Improving a designed minibinder against a Moraxella ATPase, one trial at a time

The target is an ATPase from Moraxella, and the sequence shown may be only one domain of it. The binder is a minibinder of 82 residues.

Target sequence: MKSTDFSKLGLHFQAPLWQAFYDDKVIQACVTSVFCFDETYYRLKQAWQALADEHEQTDWLINLFNHLYEHSAIPTVLVRGMSEPEYFASKDGMPARIEFAHGFFQSALHEISHWCVAGTKRRGLHDFGYWYCPDGRDEITQRQFEQVEIKPQAIECLLSLALGRHFYVSADNLNANFDTSNSTFATDVYAQAYAHLKNPHALPHRLSLDAKRLLWVFLDMNMPKLDKCHFADKSLTI

Starting binder sequence: MITIIAEKQISKNTKYELEANFDDEKNLYDYDFDAPNYTEEELKKIKKIIFKVDVLFSKIKPIEEVLKEAKKFGFKIKEIKE

Predicted structure:
Amino acid sequence: MKSTDFSKLGLHFQAPLWQAFYDDKVIQACVTSVFCFDETYYRLKQAWQALADEHEQTDWLINLFNHLYEHSAIPTVLVRGMSEPEYFASKDGMPARIEFAHGFFQSALHEISHWCVAGTKRRGLHDFGYWYCPDGRDEITQRQFEQVEIKPQAIECLLSLALGRHFYVSADNLNANFDTSNSTFATDVYAQAYAHLKNPHALPHRLSLDAKRLLWVFLDMNMPKLDKCHFADKSLTI
Amino acid sequence: MITIIAEKQISKNTKYELEANFDDEKNLYDYDFDAPNYTEEELKKIKKIIFKVDVLFSKIKPIEEVLKEAKKFGFKIKEIKE
Repeated sequence: MKSTDFSKLGLHFQAPLWQAFYDDKVIQACVTSVFCFDETYYRLKQAWQALADEHEQTDWLINLFNHLYEHSAIPTVLVRGMSEPEYFASKDGMPARIEFAHGFFQSALHEISHWCVAGTKRRGLHDFGYWYCPDGRDEITQRQFEQVEIKPQAIECLLSLALGRHFYVSADNLNANFDTSNSTFATDVYAQAYAHLKNPHALPHRLSLDAKRLLWVFLDMNMPKLDKCHFADKSLTI
Repeated sequence: MITIIAEKQISKNTKYELEANFDDEKNLYDYDFDAPNYTEEELKKIKKIIFKVDVLFSKIKPIEEVLKEAKKFGFKIKEIKE
């Protein structure tokens, strides 16, 4: 393998660190304050373990996200879009919509991760107020996009790993008209993801409430075998 | 913890509101934007200005530098909360 597979950086995300996040009572309270762990949640949890097909996993993600957020205090839905991602703020009594491109699972996580990073005020703006440079990108502009993408892709990294999926740094904004071989972007993304997981409450790496909630839920999906026994015998009761 | 609210007038009826949040060491740790009442014609300009701020504030910065840079972009301090 040639050295472009950054998934090995996830080895620093050892099981005790994930377990500490999952067992954290502040995070558990953050989750249980807003989510109902009902029959549908349990059914989605059981289903995840058997899914291997990309399209079925993407349907599962849509169903889970919408179960959690469609009727929340600020209703939001995840929807397959066409060739372009787009976020529509809530308007005229309609829920906000996260449209991800091409129906790919990782495209959906990418948009969810931007949604997690966006402050509550920015969720009132089309595309969270993000600007895309359609006239191409020189080296300076490309480095600026990389700086902006570190936090969203760090969240995407954590969410991907929690579900047992591979994470690759997105090259969407890295197709530039210049040599990118010296970029530290992928290393910076993994370093930021690690900092978030290690220090989810502490500044400057504090996770947003929805990032904490989704990360916990995704970890919960990846702990299936003794879920009834696990919850009954542990301090965690959801 | 310090929160600074700054604003920039875009047009007669539309302004940006920047919220910048600083830790106990007075370093920026997050920020948020609001632009109520924007028009579709203003949207592209709004996104470009926000991108410049996103780049600027993507790194941890001391409060003095953040205030200096916000002033360069035409933001005026509206409120300082402790």

Nothing here was measured: the structures are models, and whether each change raises, lowers or preserves binding was also judged by computation.

Trial 1 made three changes to the starting design: K15V, I50T and S58T. K15, on the binder's second strand, had no steady contact with the target. I50, on the first helix, lay against the target's G129, and S58, in the loop after that helix, touched the target's Q147. Together the changes were predicted to strengthen binding, so the triple variant became the reference, the design that later trials start from. In its model, V15 still had no steady contact and T50 still sat against G129, while T58 now formed a hydrogen bond to Q147. Nearby, the binder's K59 also reached Q147, and F33 reached the target's L125. The new hydrogen bond may have helped, but the three changes came together, so none can be given the credit.

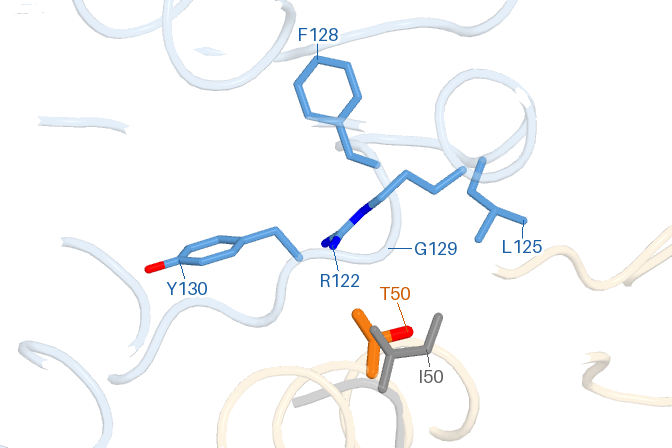
I50T beside the target's G129, with R122, L125, F128 and Y130 nearby; the old side chain is gray, the new one orange and the target's residues blue. Throughout, dashed lines are the polar contacts of just the one model drawn; the text goes by what most predictions agree on, which may be fewer bonds.

Trial 2 tested F33H. F33 is on the third strand, where its backbone pairs with the backbone of the target's R122 and its ring rests on R122 and L125. The variant was predicted to bind worse than the reference, which stayed as it was. H33 kept the backbone pairing and added a hydrogen bond to R122, but it lost L125. Elsewhere, the binder's D30 gained a salt bridge with the target's R206. A likely reason for the poorer result is that histidine, being more polar than phenylalanine, is a weaker partner for a greasy leucine.

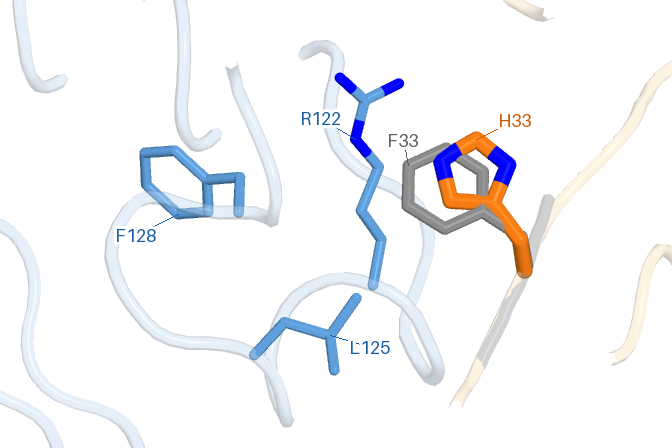
F33H near the target's R122, L125 and F128.

Trial 3 tested Y29E. Y29 is also on the third strand, and in the reference its ring lay against the target's L203. The change was predicted to be severely harmful, and the reference was kept. The model gave no placement of the variant that could be trusted, so there are no new contacts to read. Glutamate swaps a large aromatic ring for a smaller, charged side chain, which probably suits a nonpolar leucine badly.

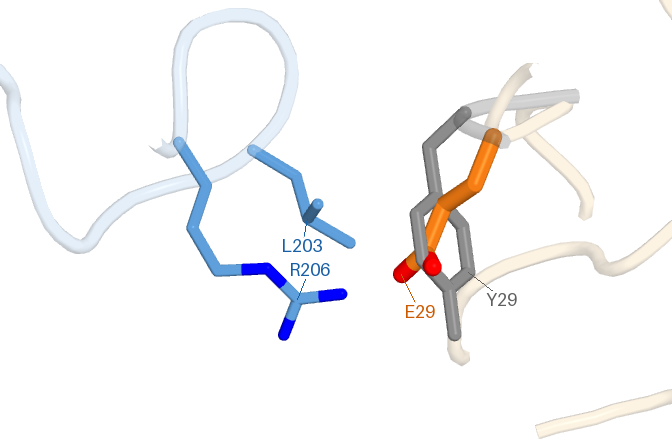
Y29E, laid onto the earlier design's pose, with the target's L203 and R206.

Trial 4 tested N21Y. N21 is on the second strand and had no steady contact with the target. The variant scored above the reference and replaced it, so Y21 was carried forward along with V15, T50 and T58. Y21 did not touch the target either. The differences appeared elsewhere: the binder's M1 now met L203, and E19, already in a salt bridge with the target's K121, packed more closely against it. Any benefit from Y21 is therefore probably indirect, and the contacts do not show how it arises.

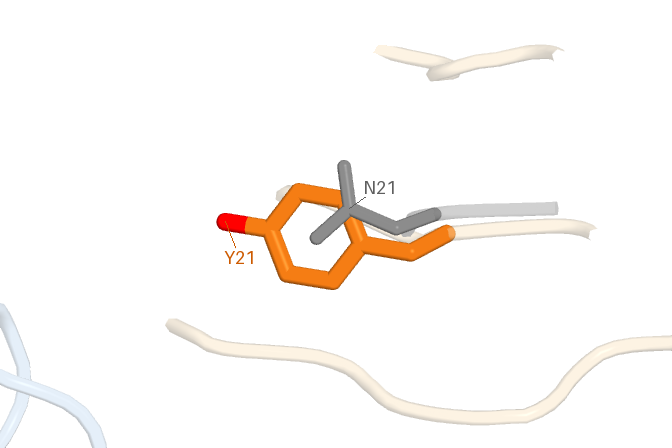
N21Y on the binder's second strand, with no target residue close enough to be drawn.

Trial 5 combined L43Q, D54H and T58F. On the first helix, L43 touched the target's H126, and D54 formed a salt bridge with R122 while also touching V148. In the loop that follows, T58 held its hydrogen bond to Q147 and also met V148. This combination fell far below the reference by the score and was dropped. Q43 kept H126 and added a hydrogen bond to it. H54 touched Y130 and V148 but no longer had the salt bridge, and F58 still met Q147 but without the hydrogen bond. Losing the negative charge opposite R122 is a plausible cause, though the trial cannot separate the three changes.

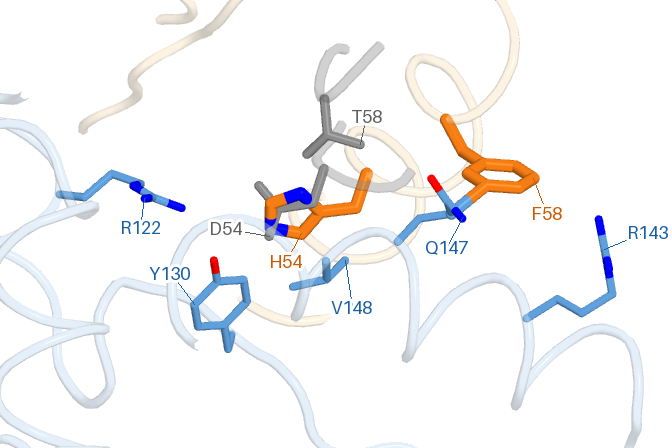
D54H and T58F near the target's R122, Y130, R143, Q147 and V148.

Trial 6 combined F33E, Y38H and D54K. F33 and D54 had the roles already described. Y38, in the loop before the first helix, touched L125 and formed a hydrogen bond to the backbone of H126. The variant was predicted to bind much worse, and the reference stood. The binder also settled into a different pose. E33 now paired with the backbone of the target's G119 and lay along G119, T120 and K121, while H38 and K54 had no steady contact. Putting a positive lysine where an aspartate had faced the positive R122 would be expected to hurt, but with three changes and a shifted pose, the blame cannot be divided.

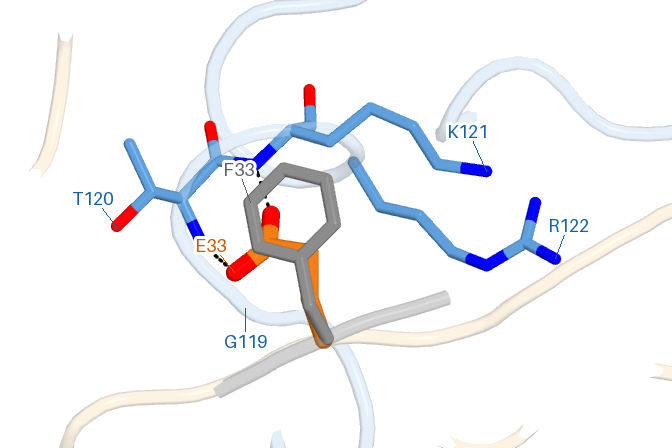
F33E in the new pose, with the old binder laid onto it, near the target's G119, T120, K121 and R122.

Trial 7 changed D54 alone, to proline: D54P. The residue at stake was again the partner of R122 and a neighbor of V148. By the score, the variant was far inferior to the reference, which remained in place. No reliable pose came out of the model, so the new contacts are unknown. Proline removes the negative charge and also tends to disrupt helices, and either could explain the drop.

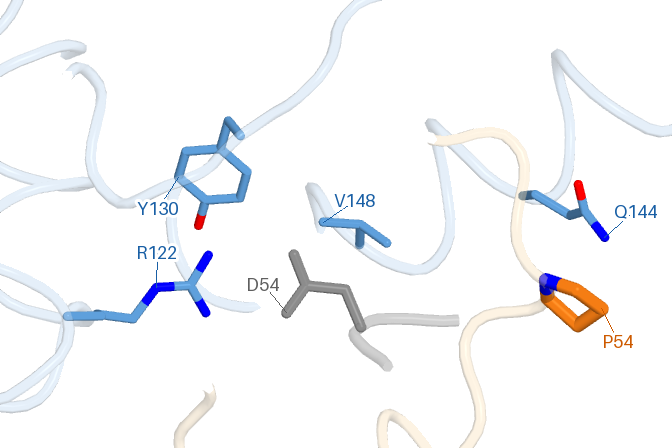
D54P, laid onto the earlier design's pose, with the target's R122, Y130, Q144 and V148.

Trial 8 tested E82Q, at the very end of the binder chain, where E82 had no steady contact with the target. The change was predicted to be harmless, with a score about level with the reference, and it was not carried forward. Q82 did not touch the target either. Removing a charge that far from the interface would be expected to matter little.

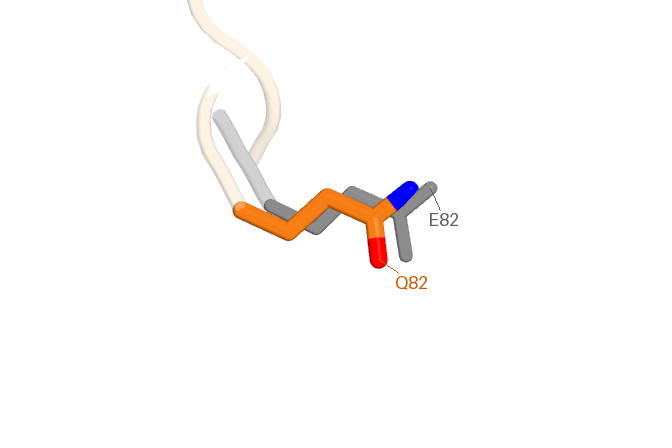
E82Q at the end of the binder chain, with no target residue close enough to be drawn.

Trial 9 returned to position 29 with Y29F, which removes only the hydroxyl from the ring that lay on L203. Predicted binding was essentially unchanged, and the reference kept Y29. F29 still met L203 and also touched the target's P204, while M1 lost its contact with L203. The aromatic ring probably matters more here than the hydroxyl.

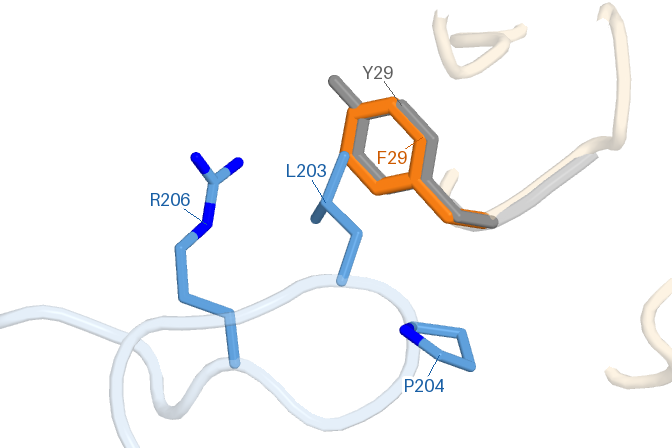
Y29F near the target's L203, P204 and R206.

Trial 10 combined D32V, K48E and I60V. D32, on the third strand, lay against G119 and K121, and its side chain formed hydrogen bonds to the backbone of T120, K121 and R122. K48, on the first helix, touched W131, and I60, in the loop after that helix, touched P204. The result was predicted to be much weaker binding, and all three changes were discarded. V32 and V60 had no steady contact, whereas E48 still met W131. E19 lost its salt bridge with K121, although the binder's D34 gained one. Valine cannot form the side-chain hydrogen bonds that aspartate made, which is a likely part of the loss, but the trial does not isolate it.

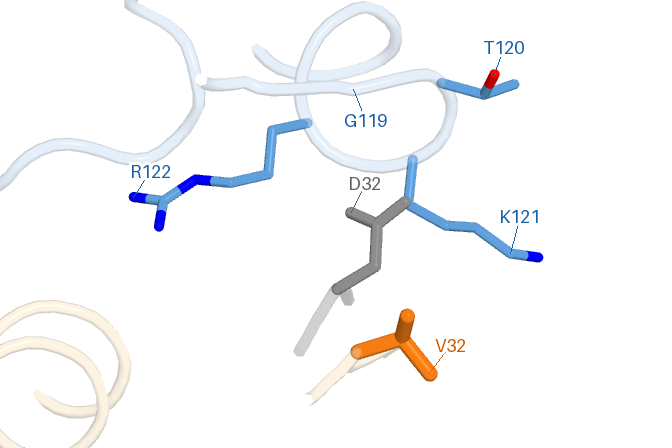
D32V near the target's G119, T120, K121 and R122.

Trial 11 tested D34N. D34, also on the third strand, lay against K121. The variant scored about the same as the reference, so D34 stayed. N34 still touched K121, formed a hydrogen bond to its backbone and reached L125. The new polar contact may have made up for the lost negative charge.

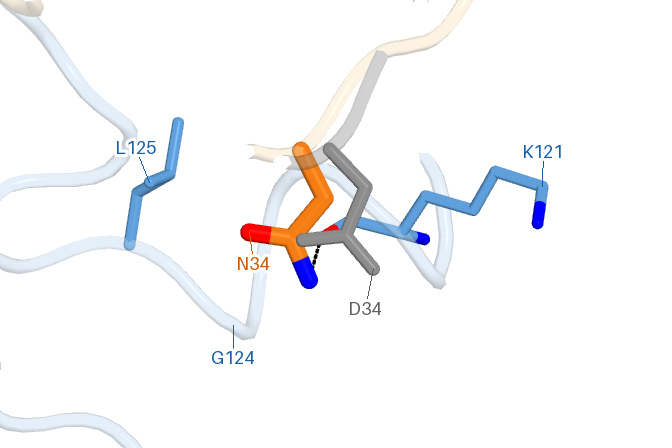
D34N near the target's K121, G124 and L125.

Trial 12 combined Y31H, K47Q and F51Y. Y31, on the third strand, made only slight contact with R122. K47, on the first helix, formed a salt bridge with D127 and a hydrogen bond to H126, and lay along H126, G129, Y130 and W131. F51, one turn further along, rested on W131 and F145. The variant was predicted to weaken binding, and the reference was retained. H31 was as marginal as Y31. Q47 kept G129, Y130 and W131 but lost both the salt bridge and H126, and Y51 kept W131 but lost F145. Glutamine has no charge to offer D127, which may account for some of the loss, though F51Y could also have contributed.

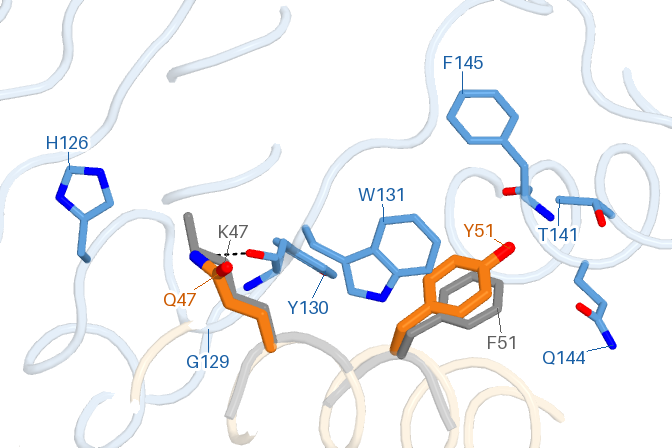
K47Q and F51Y near the target's H126, G129, Y130, W131, T141, Q144 and F145.

Trial 13 tested F33Y, a second single change at the position that pairs with R122 and rests on L125. It came out inferior by the score, and F33 was kept. Y33 held on to all of those contacts, and D32 even gained a salt bridge with R122, while K47 no longer packed against H126. The contacts do not clearly explain the result, though the added polar hydroxyl may be unwelcome at this spot.

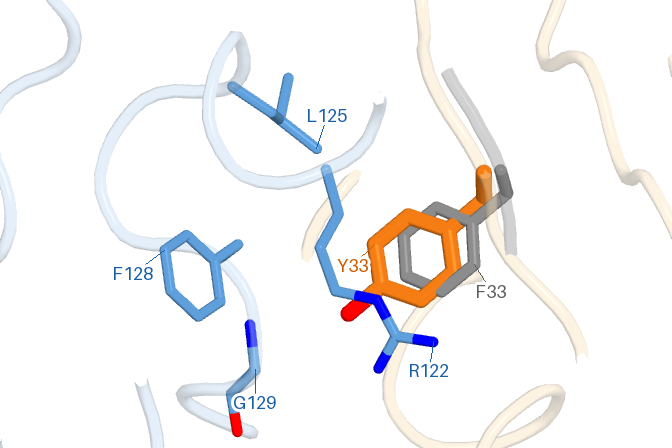
F33Y near the target's R122, L125, F128 and G129.

Trial 14 tested M1G, at the start of the chain, where M1 touched L203. The change was predicted to be harmful, and M1 remained. G1 had no steady contact, although F51 gained one with Q144. Losing a nonpolar side chain next to a leucine is a reasonable explanation, but a tentative one, since the same contact vanished in trial 9 at no predicted cost.

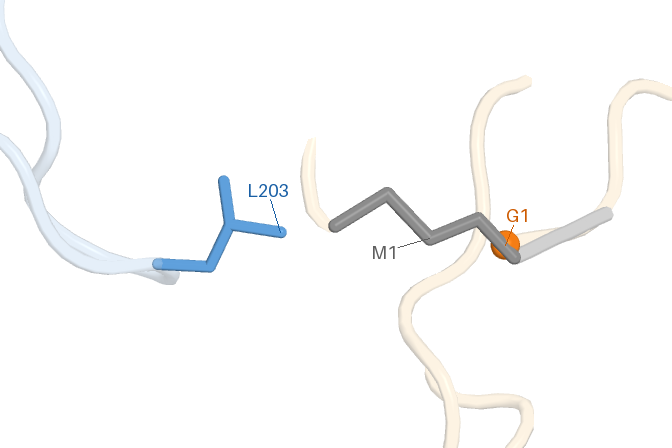
M1G near the target's L203.

Trial 15 tested Y29R, again replacing the ring on L203. The variant scored below the reference, so Y29 stayed. R29 still touched L203, reached P204, and made a hydrogen bond from its own backbone to the target's K151. Elsewhere, K59 lost Q147 and I60 lost P204. As with glutamate, a charged chain seems a poorer match than an aromatic ring for this nonpolar patch.

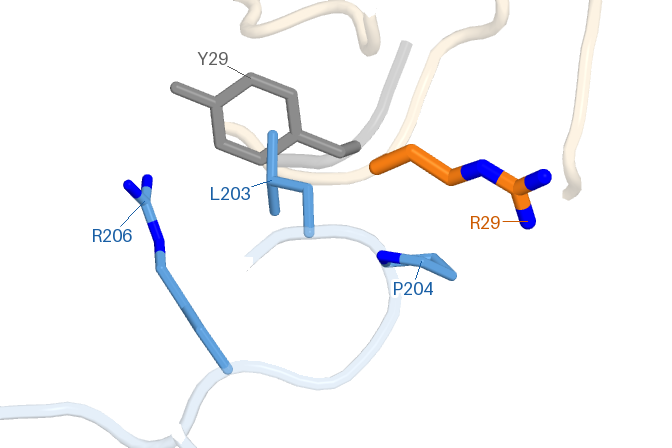
Y29R near the target's L203, P204 and R206.

The best design overall was therefore the one set in trial 4, which carries K15V, N21Y, I50T and S58T. It is predicted to bind far better than the starting design.

Final binder sequence: MITIIAEKQISKNTVYELEAYFDDEKNLYDYDFDAPNYTEEELKKIKKITFKVDVLFTKIKPIEEVLKEAKKFGFKIKEIKE

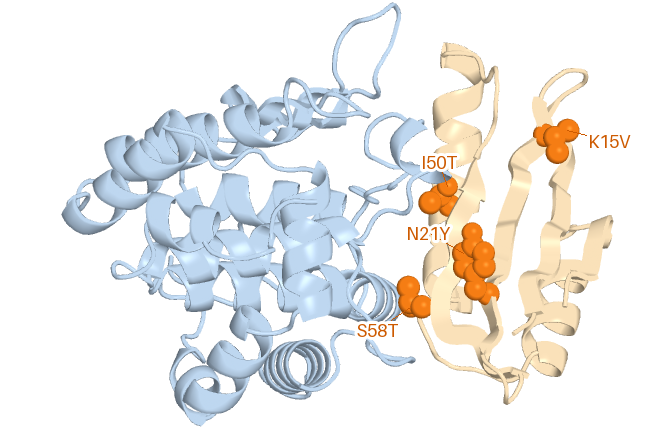
The whole final complex, with the target in pale blue, the binder in pale orange, and the side chains that differ from the start as orange spheres.

What the predictions favor is a binder that matches two kinds of surface on this target. Around L203 and P204 they favor an aromatic side chain at position 29: tyrosine and phenylalanine scored alike, while arginine was worse and glutamate much worse. M1 seems to add nonpolar contact there. At position 33, next to R122 and L125, phenylalanine is favored over histidine and tyrosine, so added polarity is best avoided.

The target's charged residues call for partners of opposite charge. D54 faces R122, and every variant without it scored far worse, although only proline was tried alone. E19 pairs with K121, and K47 with D127. K47 is probably worth keeping, but it was changed only alongside others. The same caution applies to D32, whose side chain holds the backbone from T120 to R122. Position 34 is more tolerant, since asparagine did as well as aspartate.

Near Q147, a threonine at position 58 can form a hydrogen bond and belongs to the best design, but its own share of the gain is unknown. Finally, N21Y shows that a residue with no contact of its own can still improve the prediction, so positions beyond the interface also deserve a trial.